# Nanobody substitutions at a cupin surface

A loop lysine flanked by two prolines marked the binding site on the target, a cupin from Hyphomicrobiales. Nearby strands mixed small alanines with charged side chains. All structures and effects on binding described here were computed, not measured.

Target sequence: MIDFLTFAHLADIDLGELSPKPTSFEGDQREAARDLWASEDGRVEIGVWECTPGRFTASRDNNSEICHIVSGRVSLHGADGRVQEVGPGELLVLPLGWKGEWTIHEHTRKLYVLHHKG

Starting nanobody (VHH): DVQLVESGGGLVQPGGSLRLSCAASGRTISLRPIGWFRQAPGKAREFVVAISRSGSTHDAVSLEGRFTISRDNAKNTVYLQINSLRPEDTAVYYCASTISPDYDDADDPDYMHYWGQGTLVTVSS

Structure prediction before any mutation:
Amino acid sequence: MIDFLTFAHLADIDLGELSPKPTSFEGDQREAARDLWASEDGRVEIGVWECTPGRFTASRDNNSEICHIVSGRVSLHGADGRVQEVGPGELLVLPLGWKGEWTIHEHTRKLYVLHHKG
Amino acid sequence: DVQLVESGGGLVQPGGSLRLSCAASGRTISLRPIGWFRQAPGKAREFVVAISRSGSTHDAVSLEGRFTISRDNAKNTVYLQINSLRPEDTAVYYCASTISPDYDDADDPDYMHYWGQGTLVTVSS
Repeated sequence: MIDFLTFAHLADIDLGELSPKPTSFEGDQREAARDLWASEDGRVEIGVWECTPGRFTASRDNNSEICHIVSGRVSLHGADGRVQEVGPGELLVLPLGWKGEWTIHEHTRKLYVLHHKG
Repeated sequence: DVQLVESGGGLVQPGGSLRLSCAASGRTISLRPIGWFRQAPGKAREFVVAISRSGSTHDAVSLEGRFTISRDNAKNTVYLQINSLRPEDTAVYYCASTISPDYDDADDPDYMHYWGQGTLVTVSS
């Protein structure tokens, strides 16, 4: 049977233990995440993520990412020096090929959707 | 919850080969990178070989290509093929994965979140 799925309480769902964030370069950041769903072909996945204050690098070499900030406050730093703050209720799209940095201003939780290149 | 379970360890003679398995539950194995690590008695856990989400692999240069990783999505399992075994390969072998959605590598034990229990490989001298 094909049916819909729901995931309640994204702001409060337990994401497990925080662990060191690999690409952090400021603030000794820790992160946690929980996988909620993936498409049958594995090209789309959805999860919830949280991270402590600090800064880290990120690149979308093999996927694009759609993020909804559930709580907290972040800034995105693009390659051209552009900086954009994103907060609760706001949506952010990192297209395939994007490279840059995130600043996490306060403990932040996001819903993420990854669309993986083939 | 995500679980990784290694198997296939045992006693082998020098020059032999062994295939270890890392079976995943609670997650489709191909959604995140998987790495193999090992820890010999009295030594730090060290990187052996990793496979990215896309299927690209890389290994520790000091191991001279004797360690090969592969992934079988139908069985939700990652394998470590160890060839030309030497006494110094005696160690507990672990598979591990990261939770980070923006890190497509598994070559640093400090950044792995999920670890298996380990499987012992002993190479007789």

Numbering is sequential along each chain and follows no antibody scheme. At the start, the binder's CDR1 lay against target Asp35, Ala38 and Glu45, and CDR2 against target Gly42 and His116. CDR3 reached the target's Pro20–Lys21–Pro22 loop and neighbouring strands. Every substitution was made in the binder, on the best design so far.

## Design 1

The substitution p.Tyr111Asp replaced a CDR3 ring that rested on target Pro20 and Pro22. The change was predicted to hurt binding and was dropped. Asp111 touched only Pro22, which suggested that a short, charged side chain covered the nonpolar proline rings poorly.

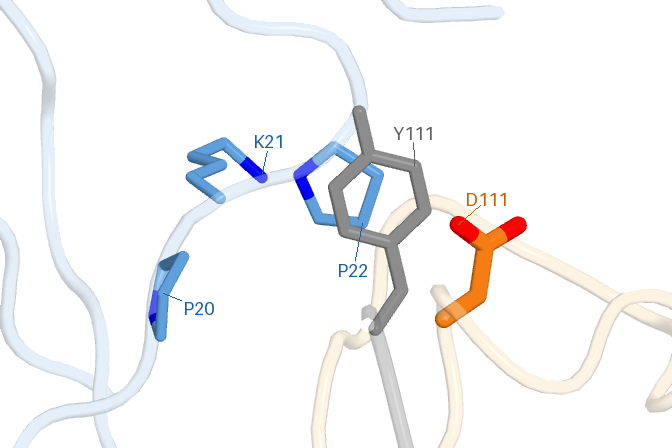
Close-up of p.Tyr111Asp, with the old side chain gray, the new one orange, and target Pro20, Lys21 and Pro22 blue. These views use one predicted model apiece and draw its polar contacts as dashes; the discussion ignores those that don't recur across predictions.

## Design 2

In p.Ile99Phe/p.Asp102Leu/p.Tyr103Leu/p.Asp110Lys, the old CDR3 residues had respectively touched target Ala32, paired with Lys21, rested on Pro22 and grazed Pro20. According to the structural model, the set greatly decreased binding, and it was discarded. The binder could not be placed reliably, so the lost salt bridge was only one possible cause.

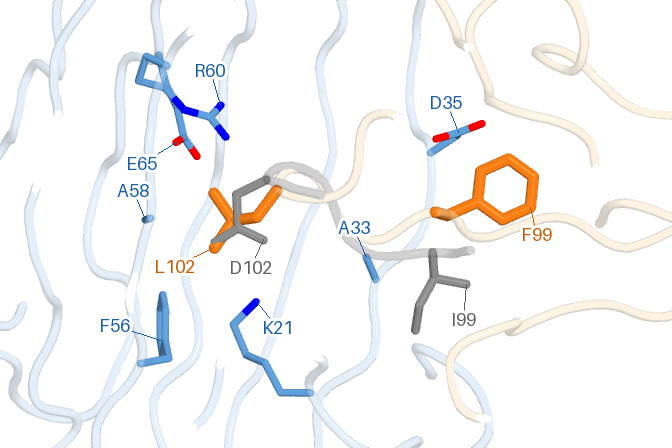
Binder p.Asp102Leu and p.Ile99Phe with target Lys21, Ala33 and Arg60.

## Design 3

Before p.Arg53Phe/p.Asp102Tyr/p.Tyr103Phe/p.Tyr111Pro, CDR2 Arg53 hydrogen-bonded to target His116 and the Gly42 backbone, while the CDR3 residues held the target's lysine loop. The predicted effect on binding, judged against the best design so far, was a large reduction, and the set was dropped. No dependable complex emerged to show which substitution mattered.

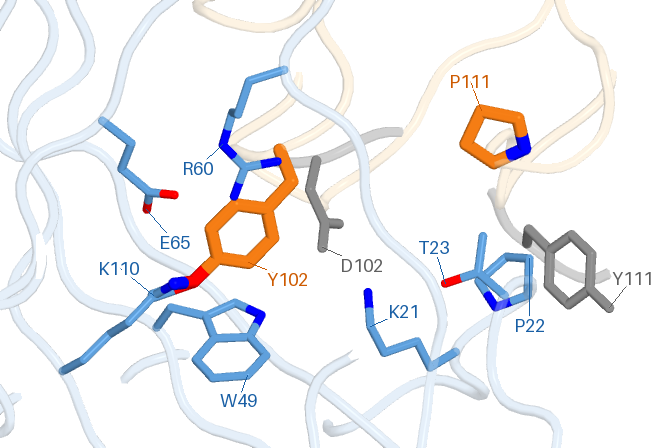
Binder p.Asp102Tyr and p.Tyr111Pro with target Lys21, Pro22 and Arg60.

## Design 4

With p.Leu31Asn, an amide replaced the CDR1 leucine lying against target Ala38. In its presence, modelled binding appeared essentially unaffected, and leucine stayed. Asn31 hydrogen-bonded to the target Gly42 backbone, while binder Arg53 lost its hydrogen bonds to that backbone and His116. Gains and losses may have cancelled.

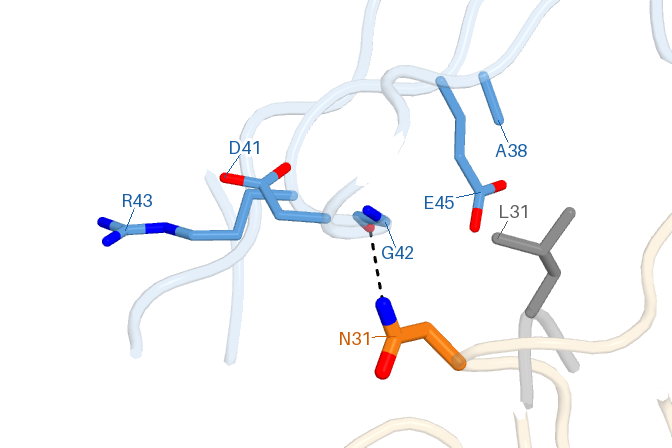
Binder p.Leu31Asn with target Ala38 and Gly42.

## Design 5

The pair p.Ile99Phe/p.Ser100Asp altered an isoleucine touching target Ala32 and a serine hydrogen-bonded to target Glu31. Afterwards, the binder showed a predicted gain in affinity, and both were kept. Phe99 spread over target Ser19, Glu31, Ala32 and Ala33, where the small alanines probably left room for a ring. Asp100 formed a salt bridge with target Lys21, despite lying near the like-charged Glu31. Either could have supplied the gain.

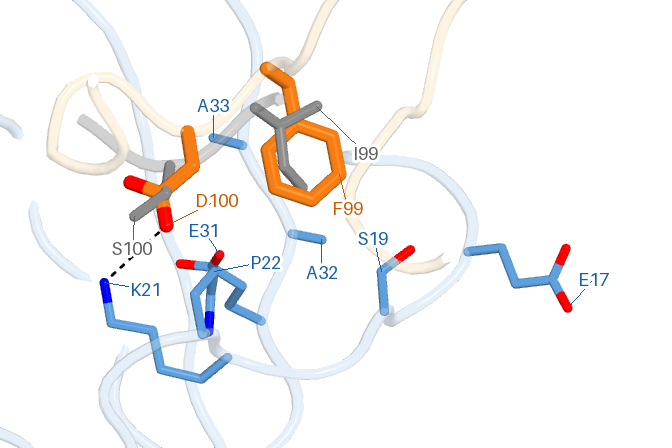
Binder p.Ile99Phe/p.Ser100Asp with target Lys21, Glu31, Ala32 and Ala33.

## Design 6

The set p.Arg53His/p.Tyr103Gln/p.Tyr111Val/p.His113Thr replaced the arginine at target Gly42 and His116, both tyrosines on the target prolines, and a histidine skimming target Ser19. The change was predicted to hurt binding severely and was rejected. Its placement was uncertain, though stripping both rings from the prolines plausibly contributed.

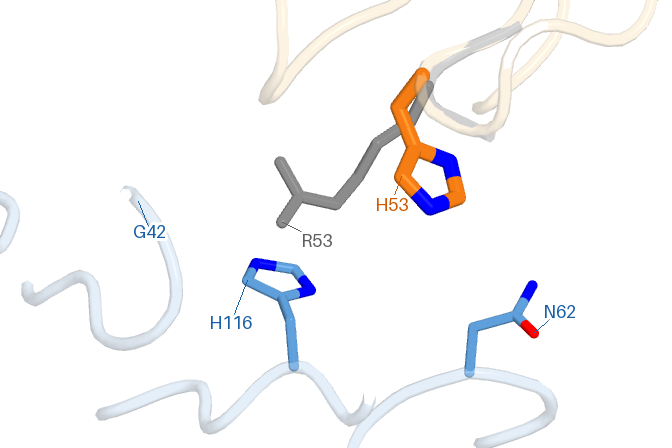
Binder p.Arg53His, laid onto the earlier design's pose, with target Gly42, Asn62 and His116.

## Design 7

In p.Arg53Glu/p.His113Leu, the charge facing target Gly42 and His116 was reversed, and the residue brushing target Ser19 became nonpolar. According to the model, the pair sharply decreased binding, and neither was kept. Glu53 hydrogen-bonded to target Asn63 and His116, but the binder shifted and its Phe99 left target Glu31, Ala32 and Ala33. That loss probably outweighed the new bonding.

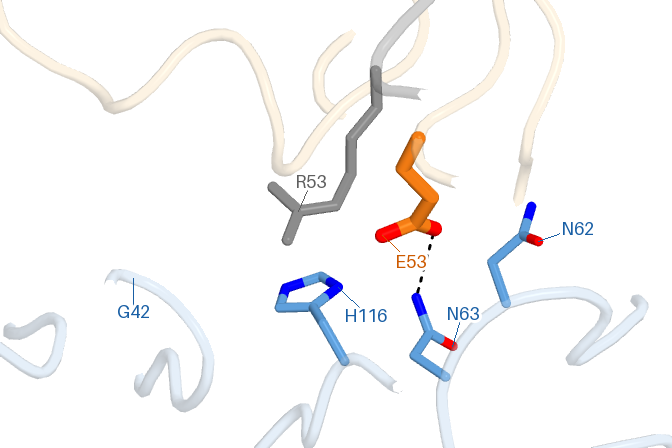
Binder p.Arg53Glu with target Asn62, Asn63 and His116.

## Design 8

Alone, p.Phe99Leu removed the ring covering target Ser19, Glu31, Ala32 and Ala33. Its computed effect on binding was a reduction, so phenylalanine stayed. Leu99 reached only the alanines, suggesting that this patch rewarded a broad, flat side chain beyond simple hydrophobicity.

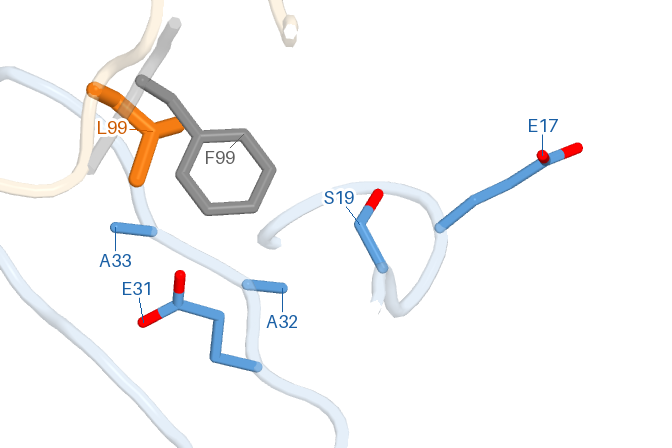
Binder p.Phe99Leu with target Ser19, Glu31, Ala32 and Ala33.

## Design 9

The set p.Phe99Trp/p.Asp100Arg/p.Asp102Gln/p.Tyr111Trp enlarged the rings on the target's alanines and prolines, and replaced aspartates paired with target Lys21 and Arg60. In its presence, modelled binding appeared greatly diminished, and it was dropped. Arg100 paired with target Glu31 and Gln102 hydrogen-bonded to target Glu65, but the binder moved and its Tyr103 left target Pro22. Both the missing acids and the added bulk were plausible causes.

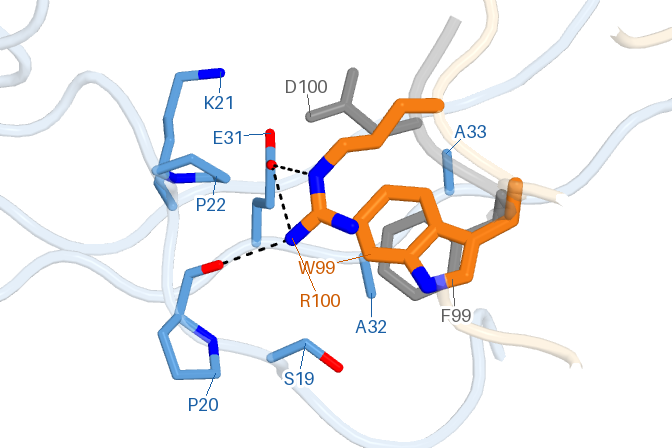
Binder p.Phe99Trp and p.Asp100Arg with target Pro20, Lys21 and Glu31.

## Design 10

Before p.Leu31His/p.Phe99Leu/p.Pro101Leu/p.Tyr111Arg, Leu31 touched target Gly42, Phe99 the alanine patch, Pro101 target Tyr112 and Leu114, and Tyr111 the proline pair. Afterwards, the binder showed a large predicted loss in affinity, and the set was discarded. His31 and Leu101 kept their partners, but Leu99 and Arg111 covered less. The binder also shifted, parting its Asp100 from target Lys21, and these losses probably added up.

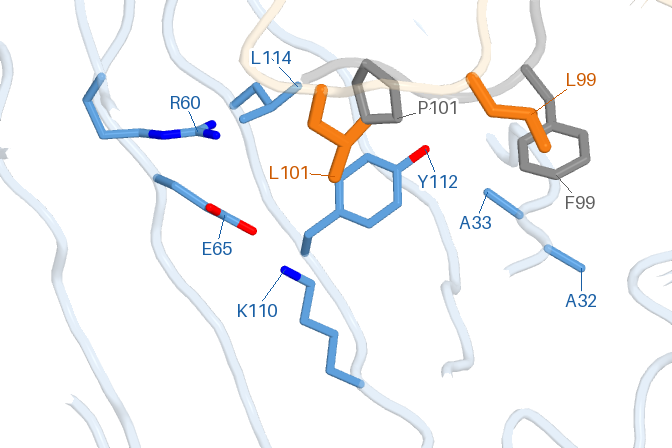
Binder p.Phe99Leu and p.Pro101Leu with target Ala32, Ala33, Tyr112 and Leu114.

## Design 11

The substitution p.Leu31Phe enlarged the CDR1 residue resting on target Gly42. The change was predicted to help binding and was carried forward. The binder settled differently, with Phe31 against target Gly42, Arg43 and His116. Glycine leaves its backbone exposed, which probably let the ring lie close and reach the residues around it.

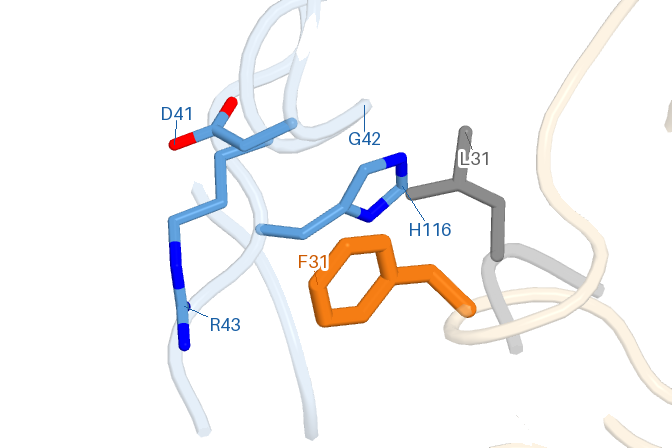
Binder p.Leu31Phe, with the old binder laid onto the new pose, beside target Gly42, Arg43 and His116.

## Design 12

With p.Tyr111His, a smaller ring replaced the tyrosine on target Pro20 and Pro22. According to the structural model, this decreased binding, and tyrosine stayed. Like aspartate earlier, His111 retained only Pro22, supporting the idea that the position needed to span both prolines.

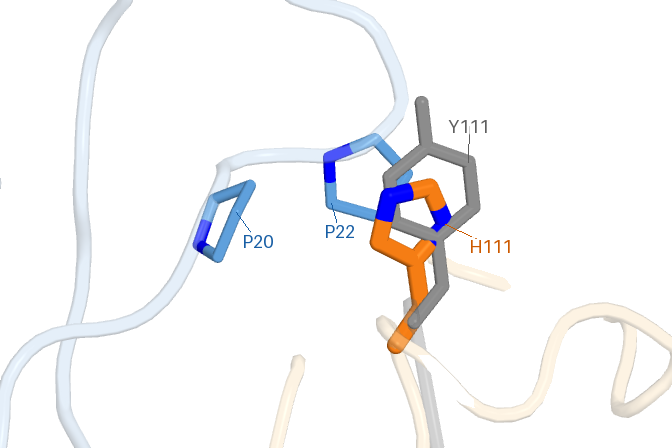
Binder p.Tyr111His with target Pro20 and Pro22.

## Design 13

The set p.Phe99Ile/p.Asp100Ser/p.Asp105Gly/p.His113Asp restored the starting residues at the target's alanine patch and Lys21. Binder Asp105 had no lasting contact, and His113 hydrogen-bonded to target Ser19. The predicted effect on binding was a large reduction, and nothing was kept. Asp113 preserved its bond, but Ile99 only grazed target Ala33, and Ser100 traded the salt bridge for a hydrogen bond to target Glu31. The reversions were the likeliest causes.

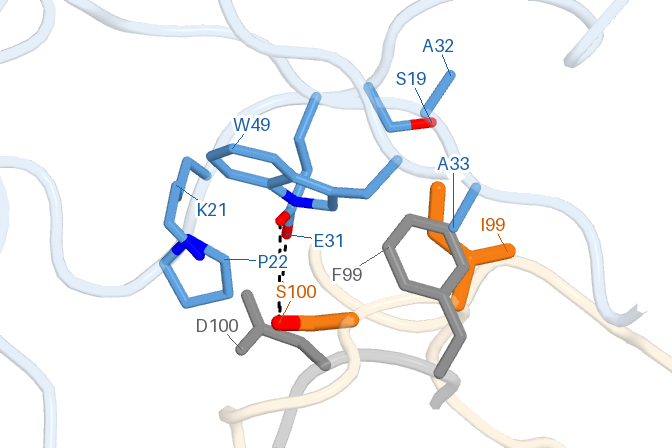
Binder p.Phe99Ile and p.Asp100Ser with target Lys21, Glu31 and Ala33.

## Design 14

Of the residues replaced in p.Gly26Leu/p.His58Asp/p.Pro101Leu/p.Ala106Gly, only Pro101 consistently touched the target, at Arg60 and Leu114. In the presence of all four, modelled binding appeared enhanced, and they were kept. Leu101 had the same partners. Binder Arg27 gave up its salt bridge with target Asp35 and lay against Asp41, while binder Thr28 met target Glu45. These contacts did not clearly explain the gain or single out a substitution.

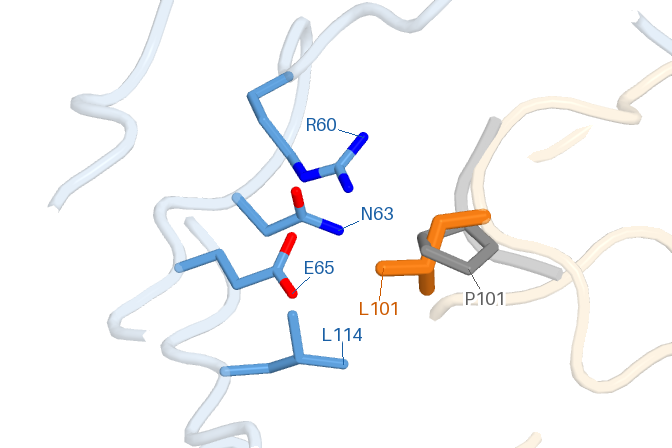
Binder p.Pro101Leu with target Arg60 and Leu114.

## Design 15

The substitution p.Asp110Glu lengthened a CDR3 acid that just reached target Pro20. Afterwards, predicted affinity was about level with the best design so far, and aspartate stayed. Glu110 lay more fully against Pro20, a contact that apparently added little.

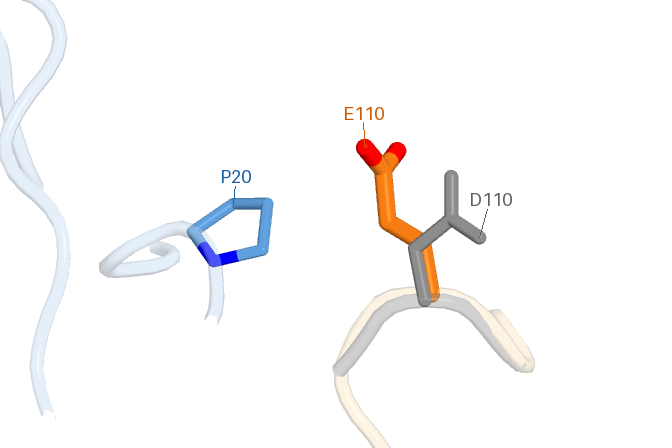
Binder p.Asp110Glu with target Pro20.

## Design 16

The pair p.Arg32Ser/p.Arg53Gln replaced a CDR1 arginine salt-bridged to target Glu45 and a CDR2 arginine that by then only brushed target Asn62. The change was predicted to hurt binding and was dropped. Gln53 hydrogen-bonded to Asn62, but Ser32 made no lasting contact, pointing to the lost salt bridge as the likelier cost.

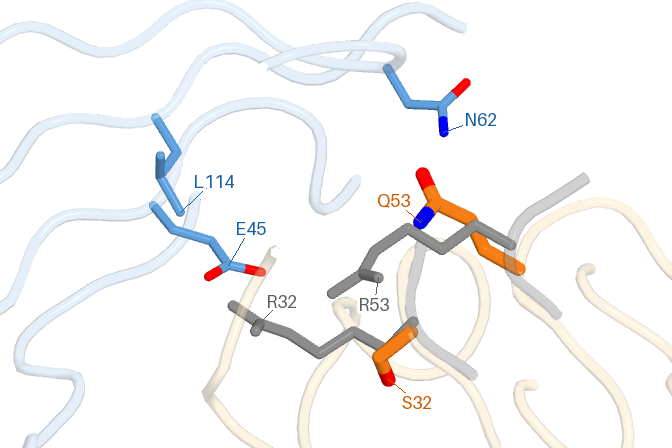
Binder p.Arg32Ser/p.Arg53Gln with target Glu45 and Asn62.

## Design 17

In p.Leu26Gly/p.Asp100Ser, the leucine had no stable target partner, while the aspartate paired with target Lys21 and touched Pro22 and Glu31. According to the model, the pair decreased binding, and it was rejected. Gly26 grazed target Asp35, and Ser100 hydrogen-bonded to Glu31 but lost Lys21. The salt bridge seemed worth the nearby repulsion, although its contribution was not isolated.

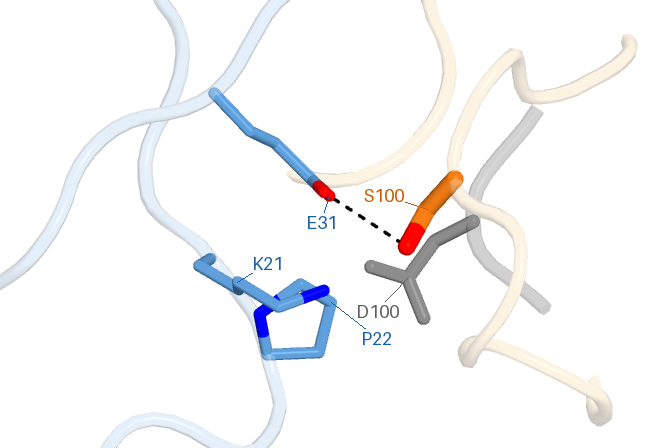
Binder p.Asp100Ser with target Lys21, Pro22 and Glu31.

## The resulting binder and the target's preferences

Design 14 was the best overall, with a confidently modelled interface and predicted binding far better than the start. It carried p.Gly26Leu/p.Leu31Phe/p.His58Asp/p.Ile99Phe/p.Ser100Asp/p.Pro101Leu/p.Ala106Gly.

Final sequence: DVQLVESGGGLVQPGGSLRLSCAASLRTISFRPIGWFRQAPGKAREFVVAISRSGSTDDAVSLEGRFTISRDNAKNTVYLQINSLRPEDTAVYYCASTFDLDYDDGDDPDYMHYWGQGTLVTVSS

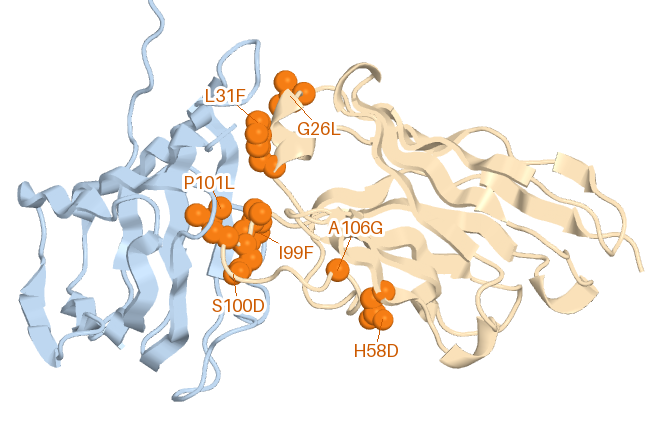
The whole final complex, with the target pale blue, the binder pale orange, and side chains that differ from the start as orange spheres.

The predictions favored aromatic rings over the target's small residues and prolines. Single substitutions supported binder Phe31 against target Gly42, Arg43 and His116, Phe99 across target Glu31 to Ala33, and Tyr111 spanning target Pro20 and Pro22. Binder Tyr103 on target Pro22, and Leu101 on target Arg60 and Leu114, added packing but were never varied alone.

On the weaker evidence of combined substitutions, the predictions also favored complementary charges: acids at binder positions 100 and 102 for target Lys21 and Arg60, and arginine at 32 for target Glu45. They argued against smaller side chains at 99 or 111, against removing those charges, and possibly against an acid at 53. Replacing several established CDR3 contacts at once repeatedly brought large predicted losses, even where new hydrogen bonds formed.